Our target is a bacterial polymerase beta nucleotidyltransferase domain-containing protein.

Target sequence: MLQVSATDKILFEIVERIRKFLDPERVILFGSRARGSAQPESDFDLLVIKKSDQPRYKRSAPLYTALADLPVEVEVMVYTPDEVREWSQVPQAFITTALREGKVLYEK

Starting nanobody, numbered sequentially along the chain: QVQLQESGGGLVQPGGSLRLSCAASGFTISDYAMNWVRQAPGEGREWVSSIGVIGGTTYYADSVKGRFTIARDNVKNTLYLLMDSLKSDDTAVYYCARSRMFEYRSLDDFDSWGQGTQVTVSS

Co-folded model of the target and the binder:
Amino acid sequence: MLQVSATDKILFEIVERIRKFLDPERVILFGSRARGSAQPESDFDLLVIKKSDQPRYKRSAPLYTALADLPVEVEVMVYTPDEVREWSQVPQAFITTALREGKVLYEK
Amino acid sequence: QVQLQESGGGLVQPGGSLRLSCAASGFTISDYAMNWVRQAPGEGREWVSSIGVIGGTTYYADSVKGRFTIARDNVKNTLYLLMDSLKSDDTAVYYCARSRMFEYRSLDDFDSWGQGTQVTVSS
């Protein structure tokens, strides 16, 4: 119970920073923490959905700056709504698996 | 279209029990934090209970803790509030609400509401 509360405090801070910095459509937790199999030292794996004209590998850099002083490791990927729609019909694609296993932390 | 429809309210004697239901459509209930809120006549809205996204953790207002149980059935896409040991102070319209955030912080985070179901506890 207290461990879940401490994790929730960190997640809330992460989400608030992402909201203020990027104004995303959605923030999704995936990976071991979404599955309930995480260790205390596990990364926070986040999928952020937001329109962007940049290639995918460049979209997350500003978020790492915004999250830099948090005491946890955060992995952030930014996909556009169009990319989510495009890949939603590919069952074994990474994005489709992340959406299926993920937990919505925020939706605009 | 996101929709929430409450049912199961009614008239009950003090000490009695009720189960409220909230049928959800247009989204998968397990993907969002879900909430019960009530409003007594002439009062503001009071948060009652939440069930979170991560781990399904449940939260209760102090006024209902130990007496109410929130639960969801992912197969039926339905949220429940099991109310035991009802008191006259529990008389209110009960609303189901979906949160845009993964846990309860403020009623302002609730982006979808049902129309409510009346619960009346009276002898």

The structures and binding effects that follow may be plausible, but all are computed and none is measured.

We begin with M101F/E103P/R105L, in the binder's CDR3 loop, which is predicted to impair binding. In the starting design, our baseline, M101 rests on the target's F12, V15 and Y106, E103 sits near the like-charged D8, and R105 forms a salt bridge with E16. Leucine cannot keep that bridge, but the variant has no reliable pose, and we cannot single out one mutation.

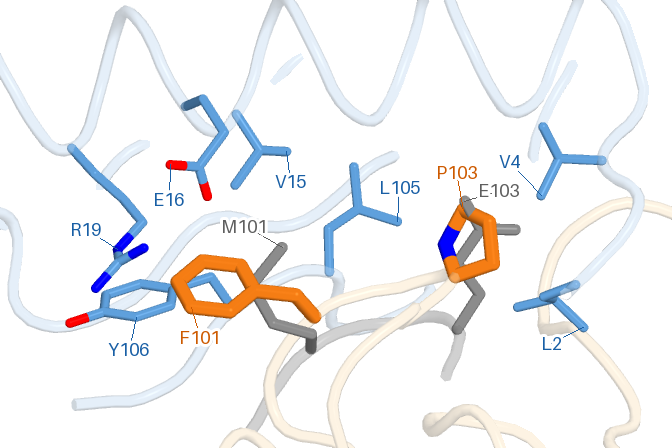
M101F and E103P near target V15, E16, R19 and Y106, with old side chains in gray, new ones in orange and target residues in blue. Dashes in these pictures mark polar contacts in a single prediction; the text goes by what most predictions agree on, which may be fewer bonds.

F102P is predicted to diminish binding. The binder's F102 lies against target D8, L11, F12 and L105, and shares a backbone hydrogen bond with L105. Proline has neither an aromatic ring nor a backbone NH. Either loss could matter here, though the variant cannot be placed with confidence.

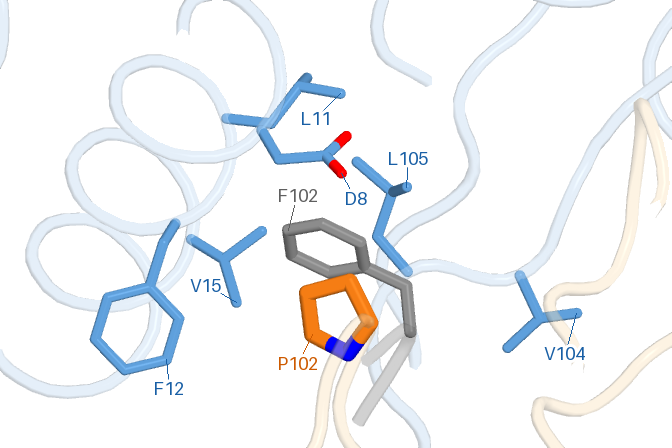
F102P laid onto the baseline pose, near target D8, L11, F12 and L105.

Over in CDR2, V53Q is predicted to impair binding. The binder's valine leans on target K103, whose long hydrocarbon stem can accommodate a nonpolar neighbor. A longer, polar glutamine may fit less well, but we have no dependable structure to check.

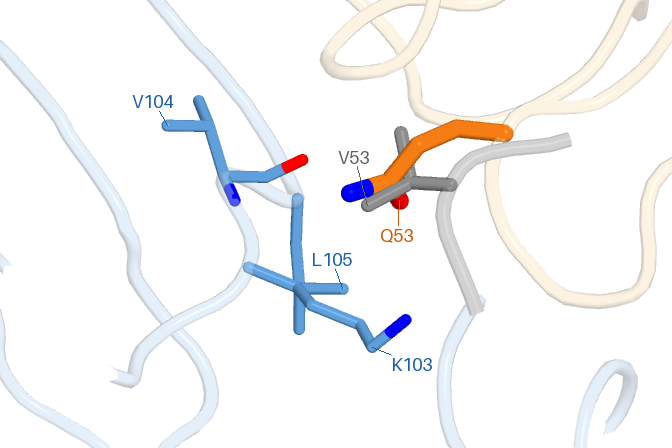
V53Q beside target K103, V104 and L105.

With R100Y, the prediction is diminished binding. The binder's R100 lies against target Y106 and makes a backbone hydrogen bond with E107. Tyrosine could in principle keep that bond, so perhaps its rigid ring is a poor substitute for a flexible, charged chain. Its placement is uncertain.

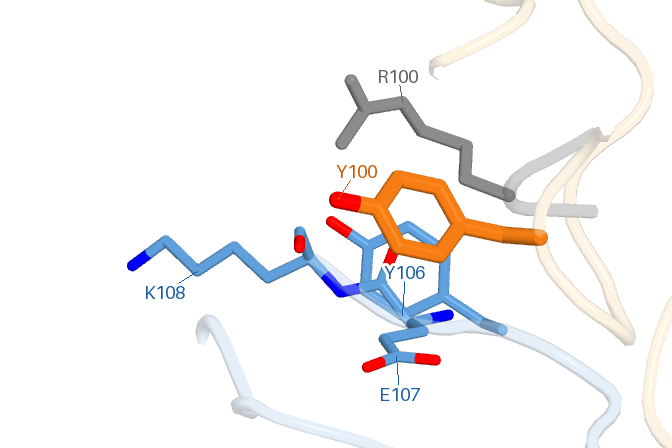
R100Y laid onto the baseline pose, near target Y106, E107 and K108.

R100H puts a smaller ring at the same binder position and is also predicted to impair binding. Again no trustworthy pose emerges. Histidine is short and mostly neutral, so both results suggest that arginine's reach or charge is useful beside target Y106 and E107.

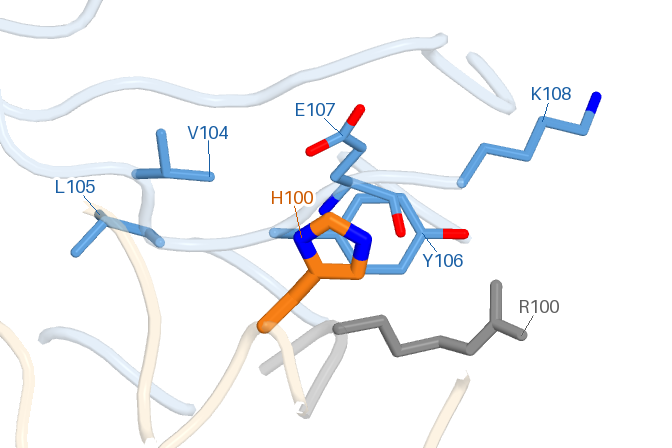
R100H laid onto the baseline pose, along target V104 through K108.

T57I, in CDR2, leaves predicted binding about the same. The threonine has no lasting contact with the target, and isoleucine only grazes target D8, which offers little to a nonpolar side chain. The starting design is still our baseline.

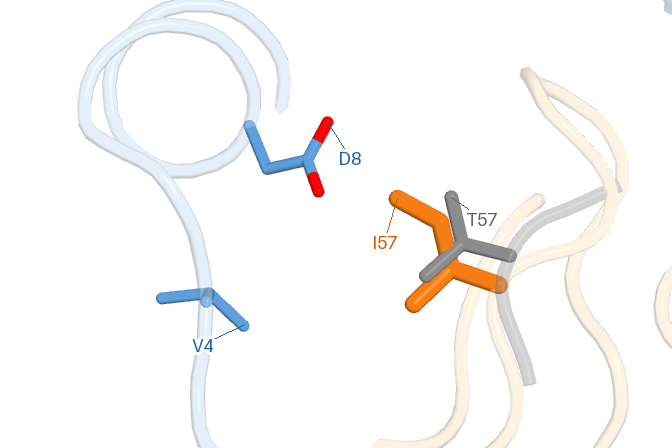
T57I near target V4 and D8.

Now take D31N, in CDR1, which is predicted to boost binding greatly. The aspartate merely brushes target V104. Asparagine makes a backbone-to-backbone hydrogen bond with V104 and another hydrogen bond to the backbone of the target's R100. Unlike a carboxylate, its amide can donate a hydrogen bond, which may help seat the loop in this design. Elsewhere, binder S30 gains a backbone hydrogen bond to target K103, and binder R98 a salt bridge with target E107. This becomes the baseline.

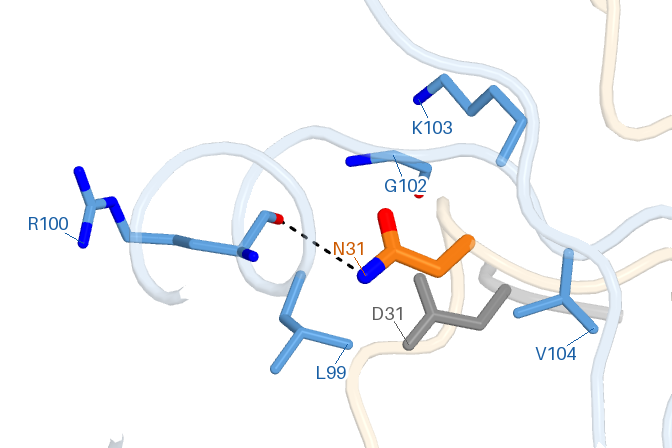
D31N beside target R100, G102, K103 and V104.

On this background, F102P is predicted to diminish binding sharply. The proline reaches target L11, F12, V15 and L105, but the backbone bond to L105 is gone, and binder N31 loses its bond to target R100. New contacts from the binder's I54, Y59 and M101 apparently do not compensate in this setting.

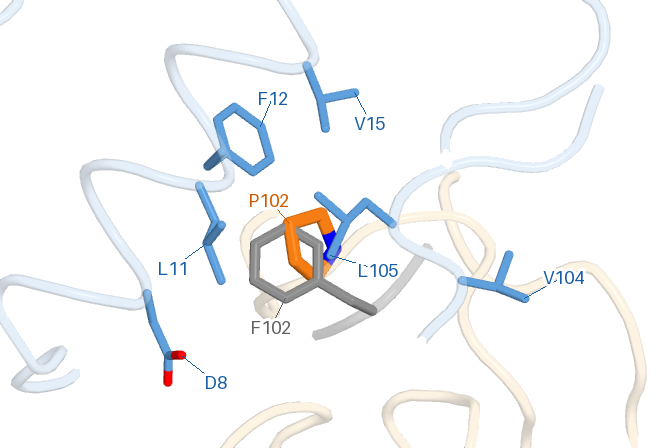
F102P among target L11, F12, V15 and L105.

The combination G52S/M101F/F102P is predicted to impair binding. The binder's S52 scarcely reaches target D8, while F101 trades contact with F12 for V15 and R19 and keeps Y106. Binder P102 touches only L105, without the backbone bond. That echoes the earlier proline variants, though the three effects cannot be separated.

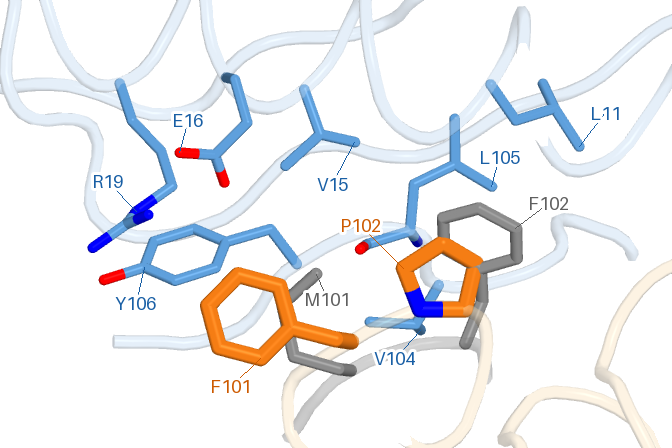
M101F and F102P near target V15, R19, L105 and Y106.

What about F102A? It is predicted to improve binding. Alanine gives up the ring's contacts with target D8, L11 and F12, yet still touches L105 and keeps the backbone bond there. Meanwhile binder I54 gains contact with target L11 and L105, M101 reaches R19, and binder E103 no longer sits near the negative D8. A small residue may let its neighbors settle more comfortably. The baseline now carries D31N/F102A.

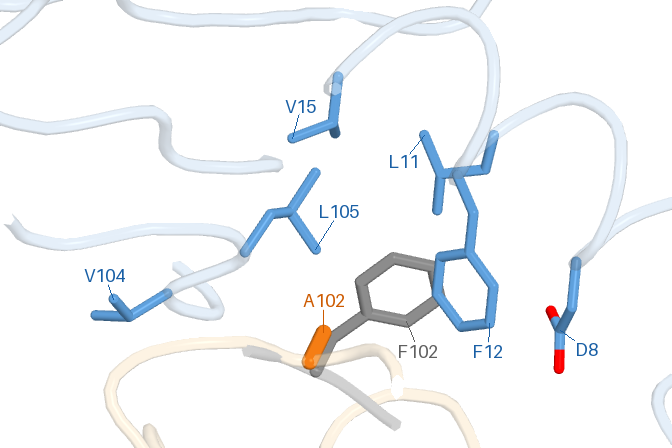
F102A among target D8, L11, F12 and L105.

For N31S/Y32R/R105K, we get a prediction of diminished binding. The binder's S31 keeps the backbone bond with target V104 but loses the bond to target R100. R32 stays on V104 and replaces tyrosine's packing and hydrogen bond at E107 with a salt bridge, while K105 preserves the bridge to target E16. Binder I54 also slips off L105. The extra charge pair seems insufficient to offset these losses.

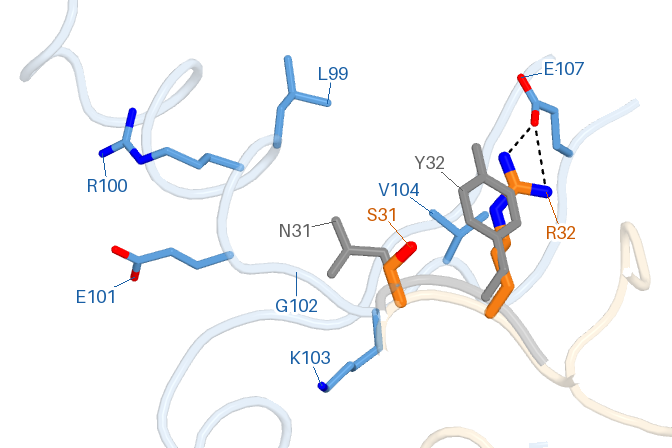
N31S and Y32R near target R100, V104 and E107.

Y59N/R100M/Y104W is predicted to impair binding severely. In the baseline, both binder tyrosines touch target L2, and binder R100 holds target E107 through packing and a backbone bond. The variant removes one ring, enlarges the other and drops a positive charge. Without a credible pose, we cannot say which matters most.

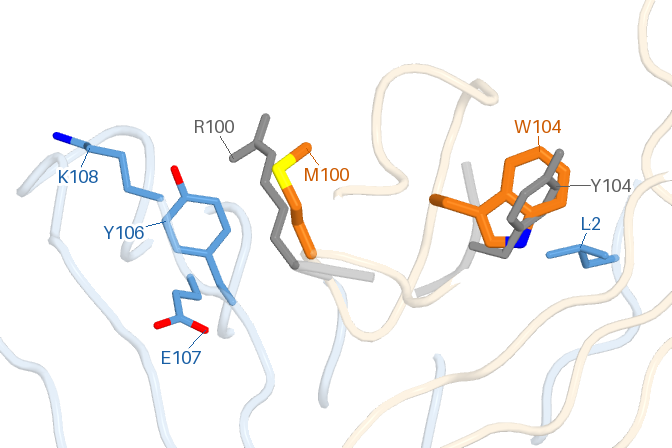
R100M and Y104W with target L2, Y106, E107 and K108.

S30G/R100K/M101Q is predicted to diminish binding by a wide margin. The backbone bonds to target K103 and E107 survive, but lysine lacks arginine's packing against E107. Binder Q101 stays on target Y106 and hydrogen-bonds to R19, where methionine had simply rested. A polar amide may be costly beside this largely nonpolar patch, although such modest contact changes do not fully explain so large a drop.

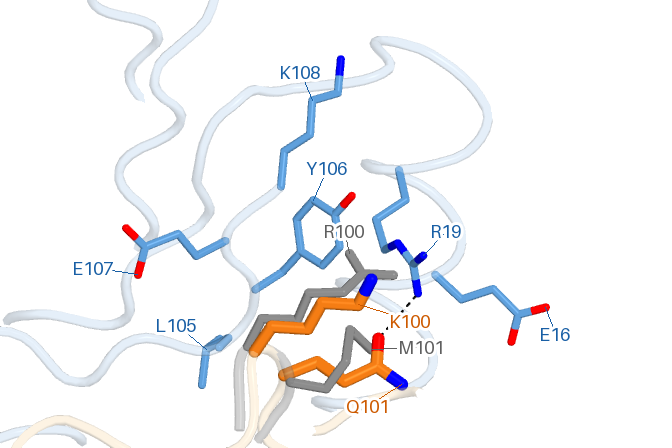
R100K and M101Q near target R19, Y106 and E107.

Next is A102P/E103V/F110L, which is predicted to boost binding. Binder P102 gives up the backbone bond but lies against target L11, V15 and L105. Binder E103 had been on F12, close to the negative E16; valine removes that repulsion and rests against D8. Position 110 makes no lasting contact with either side chain. Around them, the binder's N31 and I54 gain contacts with target K103, and Y59 with V4, while I54, R100 and M101 each lose a contact.

Notice that proline appears in three earlier variants with weaker predicted binding, all of which retain binder E103. Removing that acid may be what makes the difference, but no variant isolates it. All three mutations join the baseline.

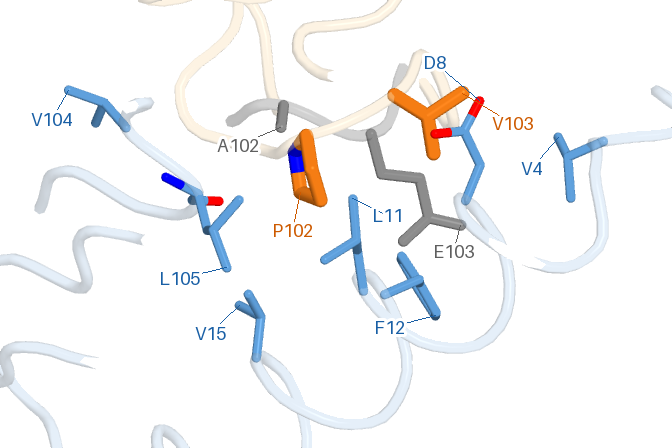
A102P and E103V near target D8, L11, V15 and L105.

V53D is predicted to impair binding heavily. You might expect aspartate to pair with target K103, which the valine touches, yet no convincing pose results. Taken with V53Q, this suggests that the binder needs nonpolar contact here more than an opposite charge.

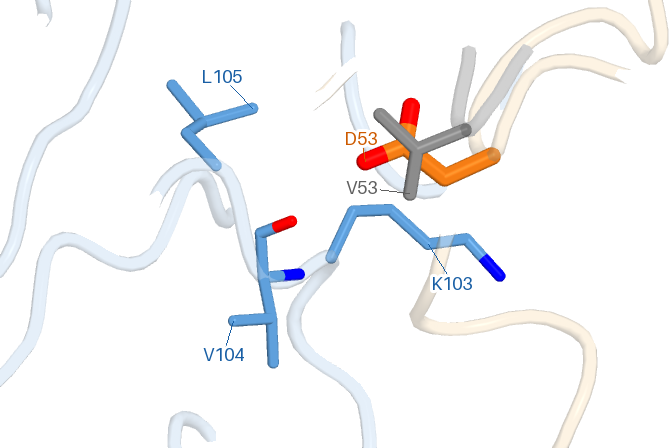
V53D laid onto the baseline pose, beside target K103, V104 and L105.

The reversion N31D is predicted to leave binding essentially unchanged. Aspartate keeps the backbone bond with target V104 and forms a salt bridge with K103. That may balance the loss of asparagine's hydrogen bonds to target R100 and K103, and of binder S30's bond to K103. So asparagine's large earlier advantage appears to depend on the surrounding design. The baseline keeps N31.

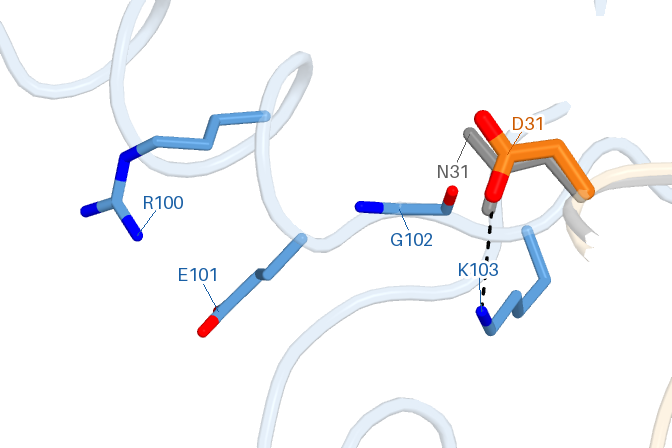
N31D beside target R100, E101, G102 and K103.

With Y59R/R100K/Y104P, binding is predicted to diminish steeply. Binder Y59 lies on target L2 and V4 and hydrogen-bonds to D8 and the S5 backbone. Arginine instead engages Q3 and V4 and forms a salt bridge with D8. Binder K100 loses the bonds to target E107 and only skims that strand, P104 lets go of L2, and N31 loses its bond to K103. Once again, a new salt bridge does not appear to cover widespread losses.

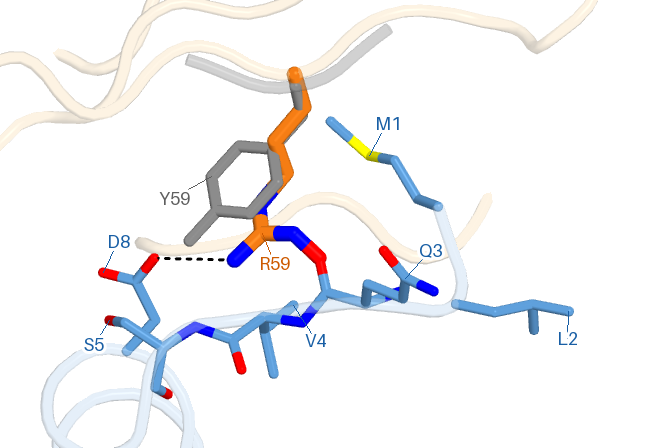
Y59R near target L2, Q3, V4, S5 and D8.

Y32K/Y59H/V103H is predicted to impair binding greatly. It replaces the binder tyrosine that rests on target V104 and bonds to E107, the tyrosine that spans L2 to D8, and the valine against D8. Disturbing both regions at once may be too much, but the pose is too uncertain to tell.

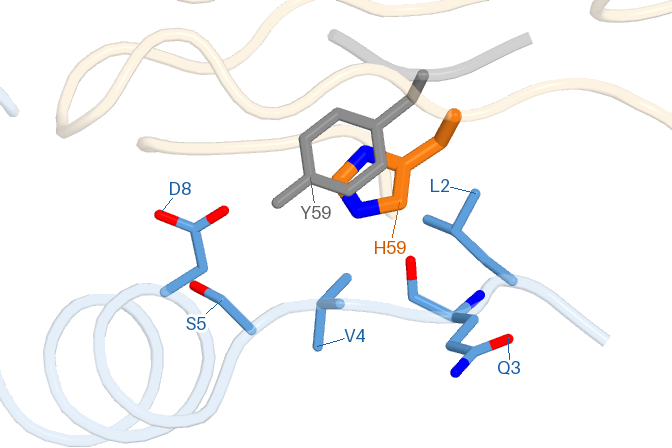
Y59H near target L2, V4, S5 and D8.

M101F, on its own, makes little difference to predicted binding. Phenylalanine covers target F12, V15 and Y106 just as methionine does, and adds R19 with no evident benefit. Either large nonpolar side chain seems to serve, and the baseline keeps M101.

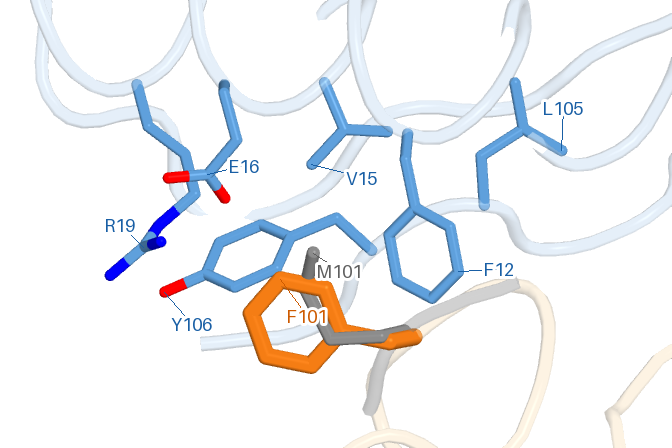
M101F among target F12, V15, R19 and Y106.

The best design overall is therefore D31N/F102P/E103V/F110L. It is predicted to improve binding greatly over the start, and its interface is modelled with confidence.

Final sequence: QVQLQESGGGLVQPGGSLRLSCAASGFTISNYAMNWVRQAPGEGREWVSSIGVIGGTTYYADSVKGRFTIARDNVKNTLYLLMDSLKSDDTAVYYCARSRMPVYRSLDDLDSWGQGTQVTVSS

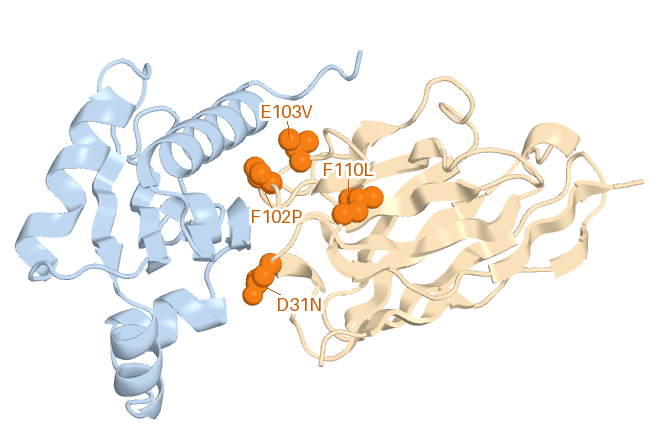
The final complex, with the target in pale blue, the binder in pale orange and side chains that differ from the start as orange spheres.

So what does this target want? Along its strand from K103 to E107, the predictions favor backbone hydrogen bonds from binder positions 30, 31 and 100, supported by Y32 and a salt bridge from R98. They favor arginine at binder position 100, nonpolar V53 and I54 against target K103, and asparagine at 31, although aspartate does about as well in the final background.

Against the target's helix, from D8 to R19, they favor a large nonpolar residue at binder position 101 and a compact one at 102: alanine, or proline in the company of V103 and L110. The best design also retains binder R105 opposite target E16, and the tyrosines at 59 and 104 on the target's N-terminal stretch, though these are only ever changed in combinations.

The predictions argue against polar or acidic residues at binder position 53, rings at 100, and proline at 102 while E103 remains. They also give no support to trading the interface tyrosines for extra salt bridges.